The target was a bacterial STAS/SEC14 domain-containing protein, or possibly one domain of it: MLTVKRIGENRLDIALQGKLDAMQMRTALDELVMQSAGIEHGLMLYDIVSFHLPSLSAIGVELSRLPAMLKLVKQFDRVAVLTDKQWIKTVSELEGALFPGLTIKAFERHQQDQAEAWLVG

The starting binder was a nanobody of 117 residues: QLQLVESGGGLVQAGGSMRLSCAASGSLSLYVVGWHRQAPGKQRELVAAILGEETSYDDSVKGRFTISRDNTKNTVYLQMNSLKVEDTAVYYCARHELDPDDYDAYWGQGTQVTVSS

The site was largely hydrophobic, with target helices supplying L56, I59, L63, L66, L70, W87, V91, L94 and L98, and loops adding F51, L53 and F99. Among these lay the target's polar K19, H52, K85 and E95. Numbering is sequential along each chain and follows no antibody scheme. Nothing here was measured; every structure and outcome was computed.

Trial 1 made E54W in the binder's CDR2, and the verdict was that predicted binding worsened. A small acid gave way to a large aromatic ring, but neither the start nor the variant settled into a reliable pose, so contacts could not explain the loss.

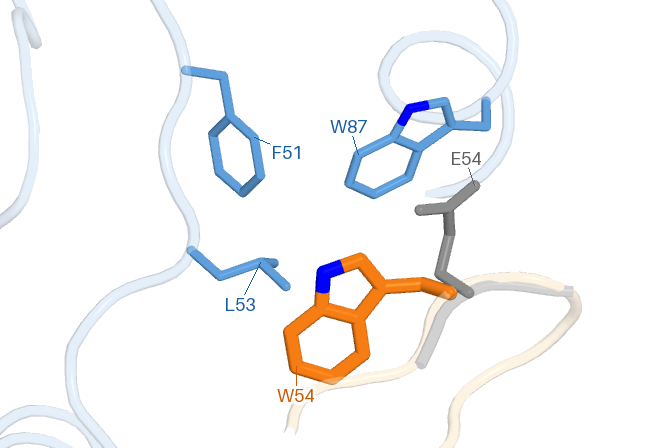
Binder edit E54W is overlaid near target F51, L53 and W87, with the old side chain gray, the new one orange and target residues blue. Each close-up shows one of several predicted models, with close polar atoms joined by dashes; the description keeps to bonds found in a majority of the models.

For E54S, in trial 2, predicted binding was also lower than for the start. Serine removed the same charge while staying small and polar, and the binder's placement remained uncertain.

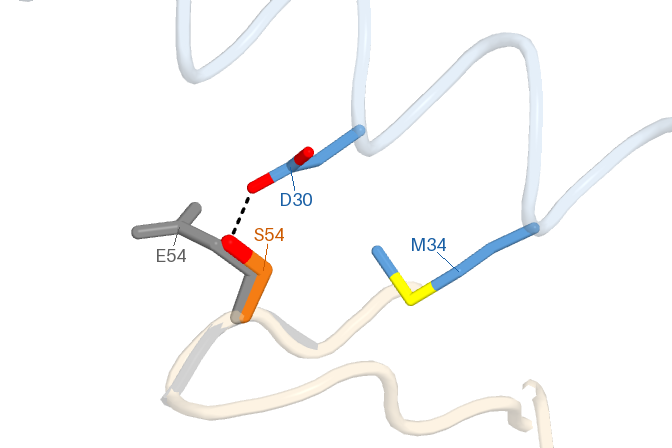
Binder edit E54S is overlaid near target D30 and M34.

The P100N mutant of trial 3, in CDR3, looked like a step backward in the prediction. Asparagine generally allows a loop more freedom than proline, but with no trustworthy pose for either design, the cause stayed open.

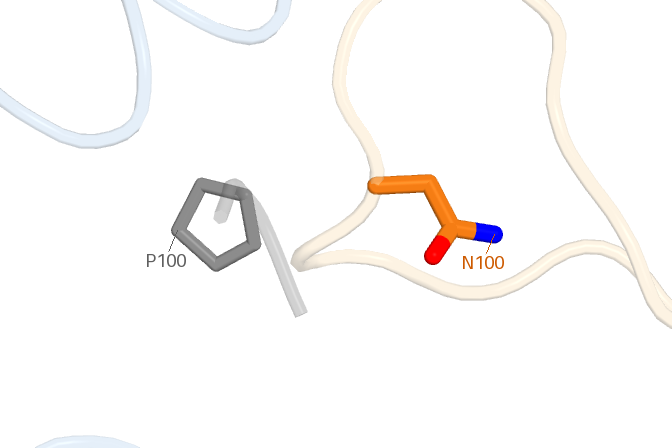
Binder edit P100N is overlaid, with no target residue close enough to draw.

Checked in silico in trial 4, E54L looked like a downgrade, again without a dependable pose. Aromatic, small polar and aliphatic replacements had now all ranked below glutamate, suggesting that the acidic side chain itself was useful at this CDR2 position.

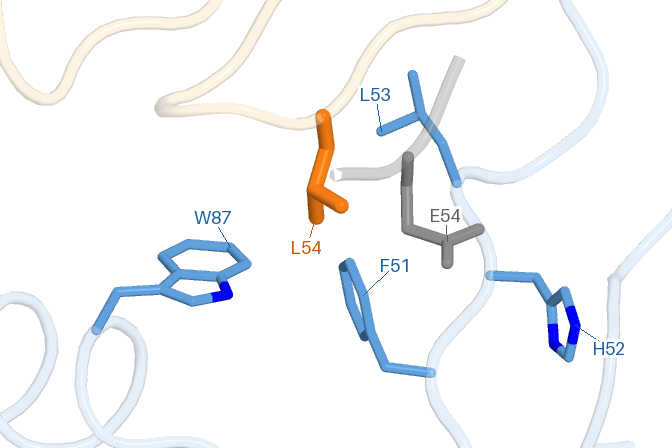
Binder edit E54L is shown with target F51, H52, L53 and W87.

Trial 5 put D102G into CDR3, and predicted binding improved greatly. The binder now took up a well-defined pose, in which G102 only grazed target L66 and L70. So light a contact suggested that the gain came from removing a charge beside hydrophobic residues, or from letting the loop bend differently. This became the best design so far.

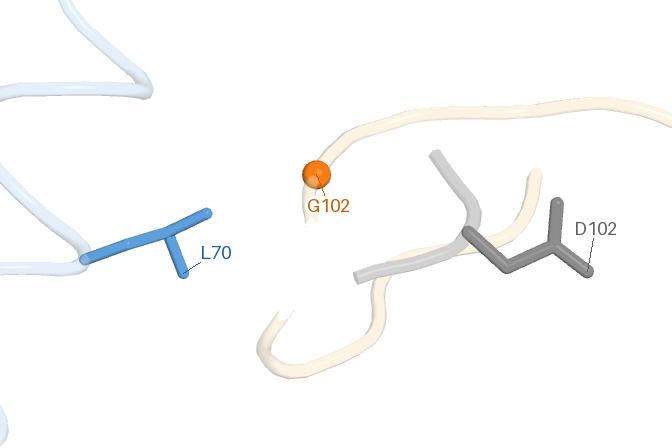
Binder edit D102G is overlaid near target L70.

For E53Y, made on that design in trial 6, modelled binding was far lower. In CDR2, E53 had formed a salt bridge with target K85. Tyrosine could not supply that charge, which may be why the variant no longer had a reliable pose.

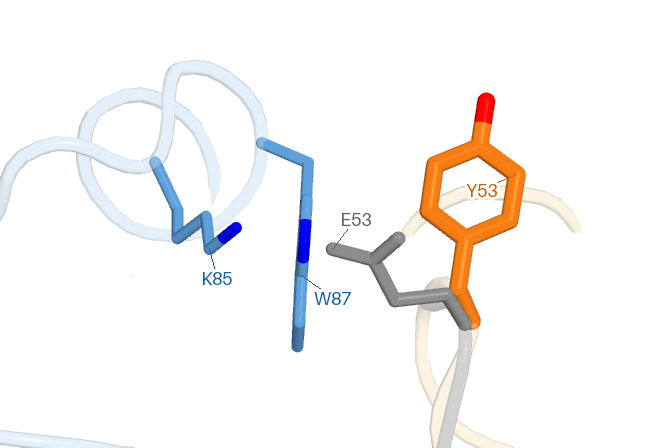
Binder edit E53Y is shown with target K85 and W87.

The V32L mutant of trial 7 looked like an improvement in predicted binding. Valine at this CDR1 position had made no consistent contact, whereas leucine, one carbon longer, rested against target L53. The added hydrophobic reach probably explained the gain, and the edit was kept.

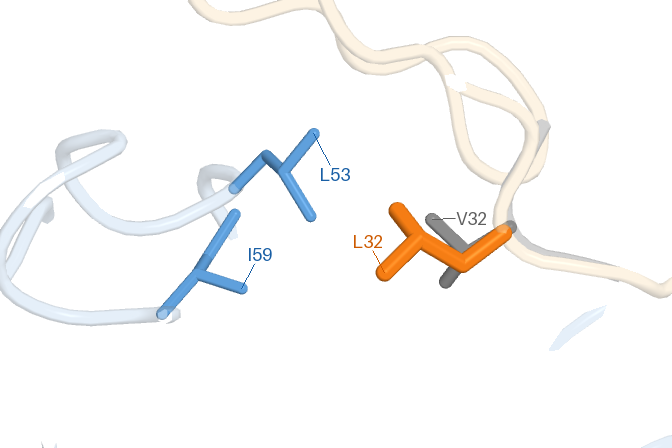
Binder edit V32L is shown with target L53 and I59.

In trial 8, P100R was computed to be a wash. The CDR3 proline had lain against target L98 and F99, and arginine lay against F99 and the target's own P100 instead. One patch of packing seemed to replace another, and the binder kept its proline.

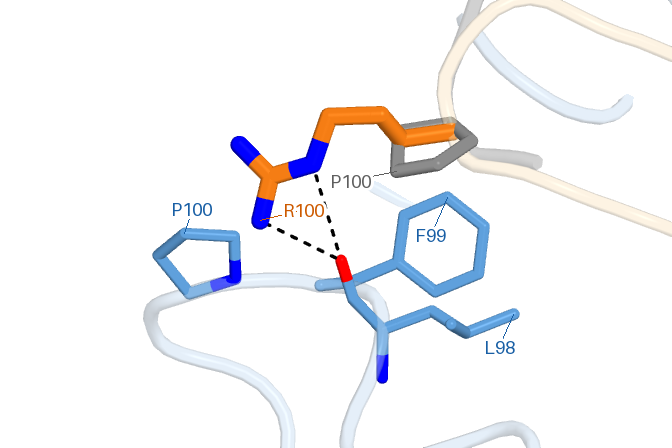
Binder edit P100R is shown with target L98, F99 and P100.

Trial 9 made L30P in CDR1, and predicted binding worsened. Leucine had packed against target V91, while proline met L94, and the salt bridge from binder E53 to target K85 disappeared. Proline's constrained backbone may have shifted the binder enough to disturb the neighbouring loop.

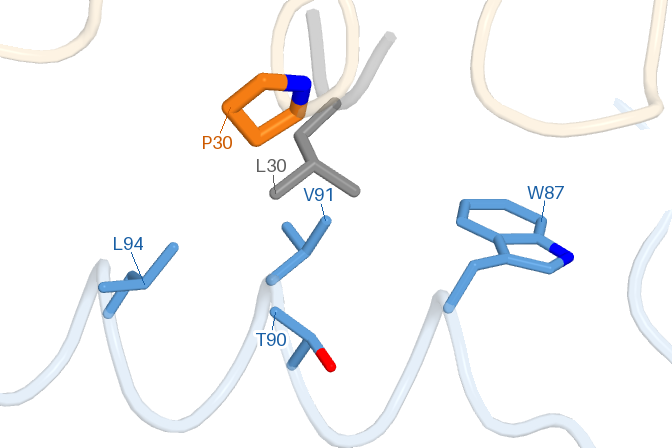
Binder edit L30P is shown with target W87, T90, V91 and L94.

For D99K, in trial 10, expected binding was higher. The CDR3 aspartate had only brushed target L70, and lysine merely brushed L70 and F99. Elsewhere, however, binder S56 gained a hydrogen bond to the backbone of target L53, and binder L98 gained packing against target L98. The benefit therefore looked indirect, perhaps a better seating of the loops, and the edit was carried forward.

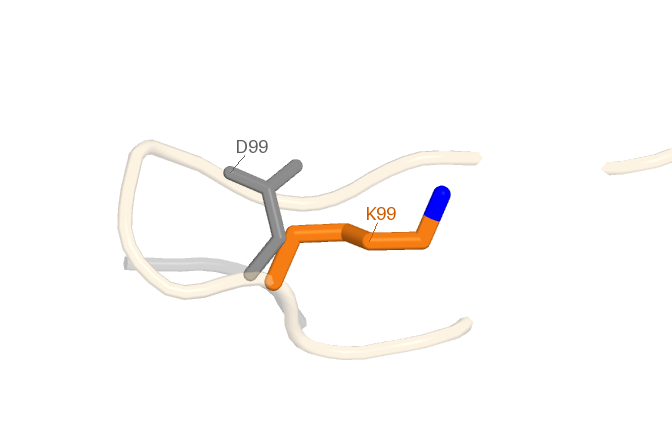
Binder edit D99K is shown, with no target residue close enough to draw.

The S56F mutant of trial 11 looked like a large step backward in the prediction. This CDR2 serine had hydrogen-bonded to target K19 and the backbone of L53 and P54, while nestling against target L53 and L56. Phenylalanine had no hydroxyl and was probably too bulky for the space, and the binder's placement became uncertain.

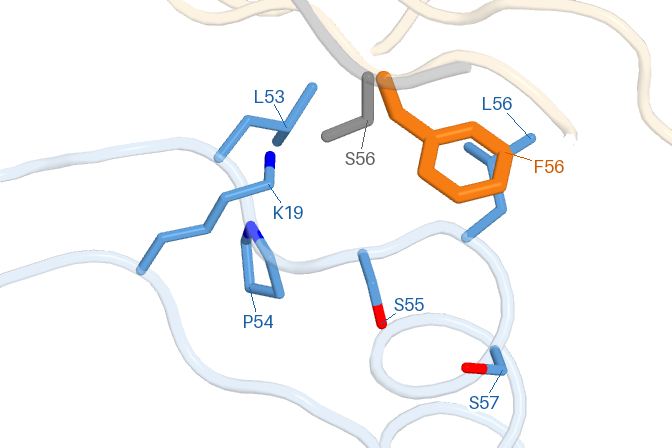
Binder edit S56F is overlaid near target K19, L53, P54, S55, L56 and S57.

Checked in silico in trial 12, L98P looked like a severe downgrade. The CDR3 leucine had sat against target L66, E95, L98 and F99, and proline retained only E95 and L98. Lost packing may have contributed, but proline also restricts the backbone and could have distorted the loop.

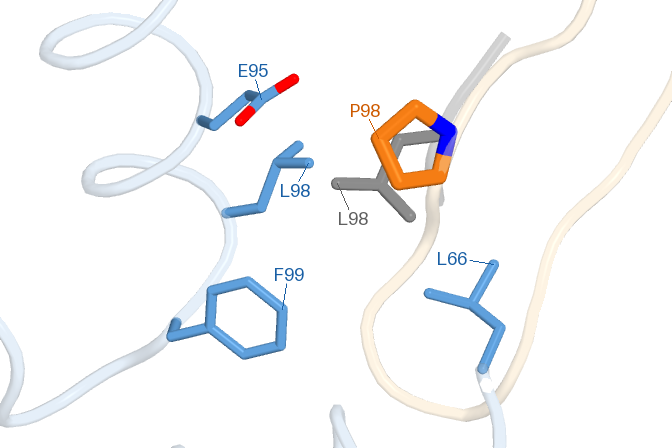
Binder edit L98P is shown with target L66, E95, L98 and F99.

Trial 13 made S56D, and predicted binding worsened sharply. Aspartate formed a salt bridge with target K19 and a hydrogen bond to the backbone of target L56, but gave up serine's packing and its bonds to the L53 and P54 backbone. Binder L32 also moved from target L53 to I59. The new charge pair apparently could not make up for serine's close fit against this loop.

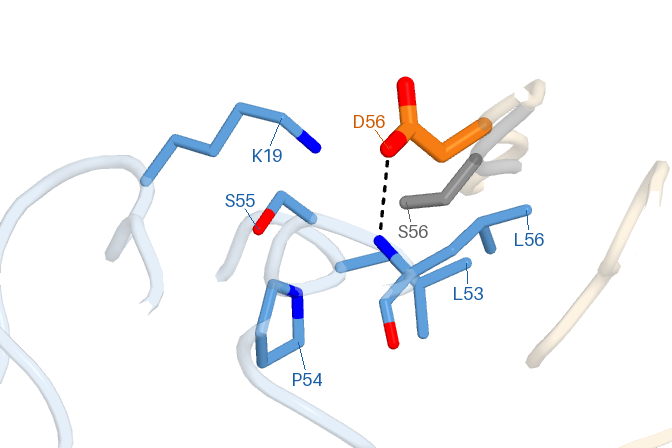
Binder edit S56D is shown with target K19, L53, P54, S55 and L56.

For Y57F, in trial 14, modelled binding was about steady. Either ring at this CDR2 position only skimmed target L56, so the hydroxyl seemed to matter little. Tyrosine stayed.

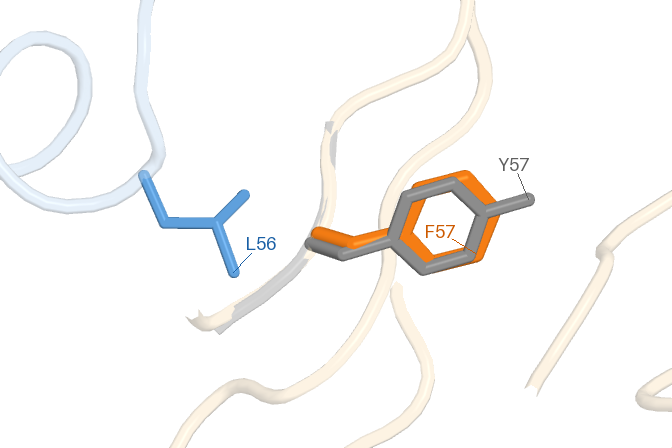
Binder edit Y57F is shown with target L56.

The H96F mutant of trial 15 looked like an improvement in computed binding. The CDR3 histidine had held no lasting contact, whereas phenylalanine packed against target L63, and binder L98 picked up target L70. In exchange, binder S56 lost its bond to the target L53 backbone and its packing against L56, and binder P100 came away from target L98. The nonpolar ring presumably suited this leucine-rich surface enough to outweigh those losses, and the edit was kept.

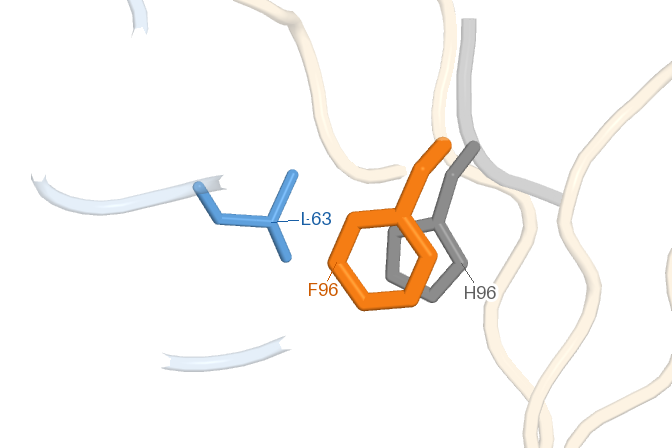
Binder edit H96F is shown with target L63.

In trial 16, L98E came out as a predicted wash and was not adopted. Glutamate kept the leucine's packing against target L70, E95 and L98, lost L66, and brought its charge close to the like charge of E95. The contacts did not explain why this cost so little. The tolerance did suggest that proline had suffered here more from its backbone geometry than from the loss of leucine.

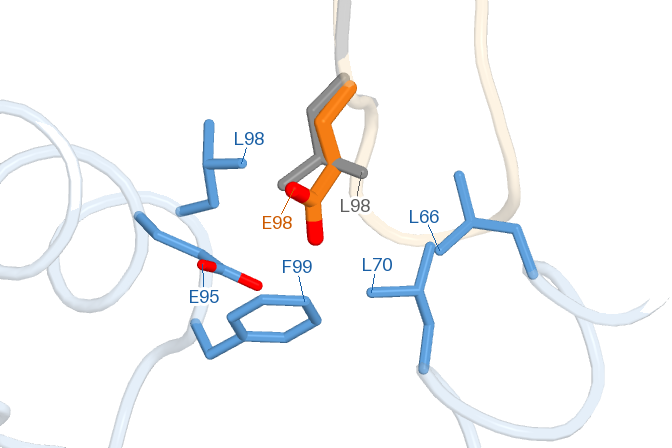
Binder edit L98E is shown with target L66, L70, E95, L98 and F99.

The best design overall carried D102G, V32L, D99K and H96F, had a confidently modelled interface, and ranked far above the start in predicted binding: QLQLVESGGGLVQAGGSMRLSCAASGSLSLYLVGWHRQAPGKQRELVAAILGEETSYDDSVKGRFTISRDNTKNTVYLQMNSLKVEDTAVYYCARFELKPDGYDAYWGQGTQVTVSS

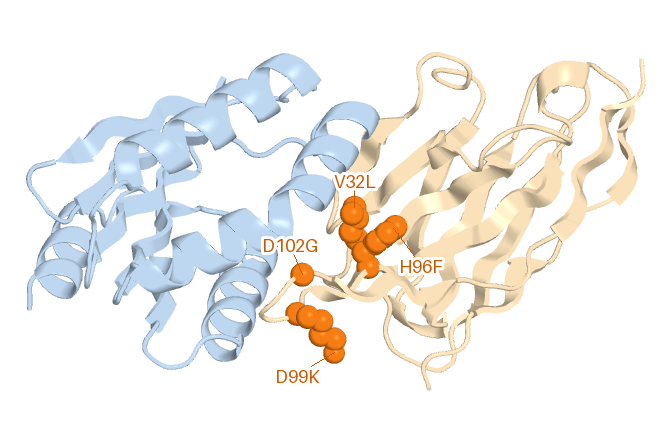
The whole complex is shown with the target pale blue, the binder pale orange and the side chains that differ from the start as orange spheres.

Against this target, the predictions favored broad hydrophobic packing combined with closely fitted polar contacts from CDR2. Binder L30 covered target V91, L32 reached L53, framework L46 met L56, and L51 lay against F51, L53 and W87. In CDR3, binder F96, L98 and Y103 together covered the target's L63, L66, L70 and L98. Leucine was preferred to valine at binder position 32, and phenylalanine to histidine at 96.

On the polar side, the predictions favored glutamate at binder 53 to pair with target K85, glutamate at 54 to hydrogen-bond to target H52 and the L53 backbone, and a small serine at 56 to bond to target K19 and the P54 backbone. They also preferred glycine at binder 102 and lysine at 99 to the original aspartates, although neither made much contact. They tolerated Y57F, L98E and P100R, but counted against replacing either CDR2 glutamate, putting a bulky ring or an acid at 56, and introducing proline at 30 or 98.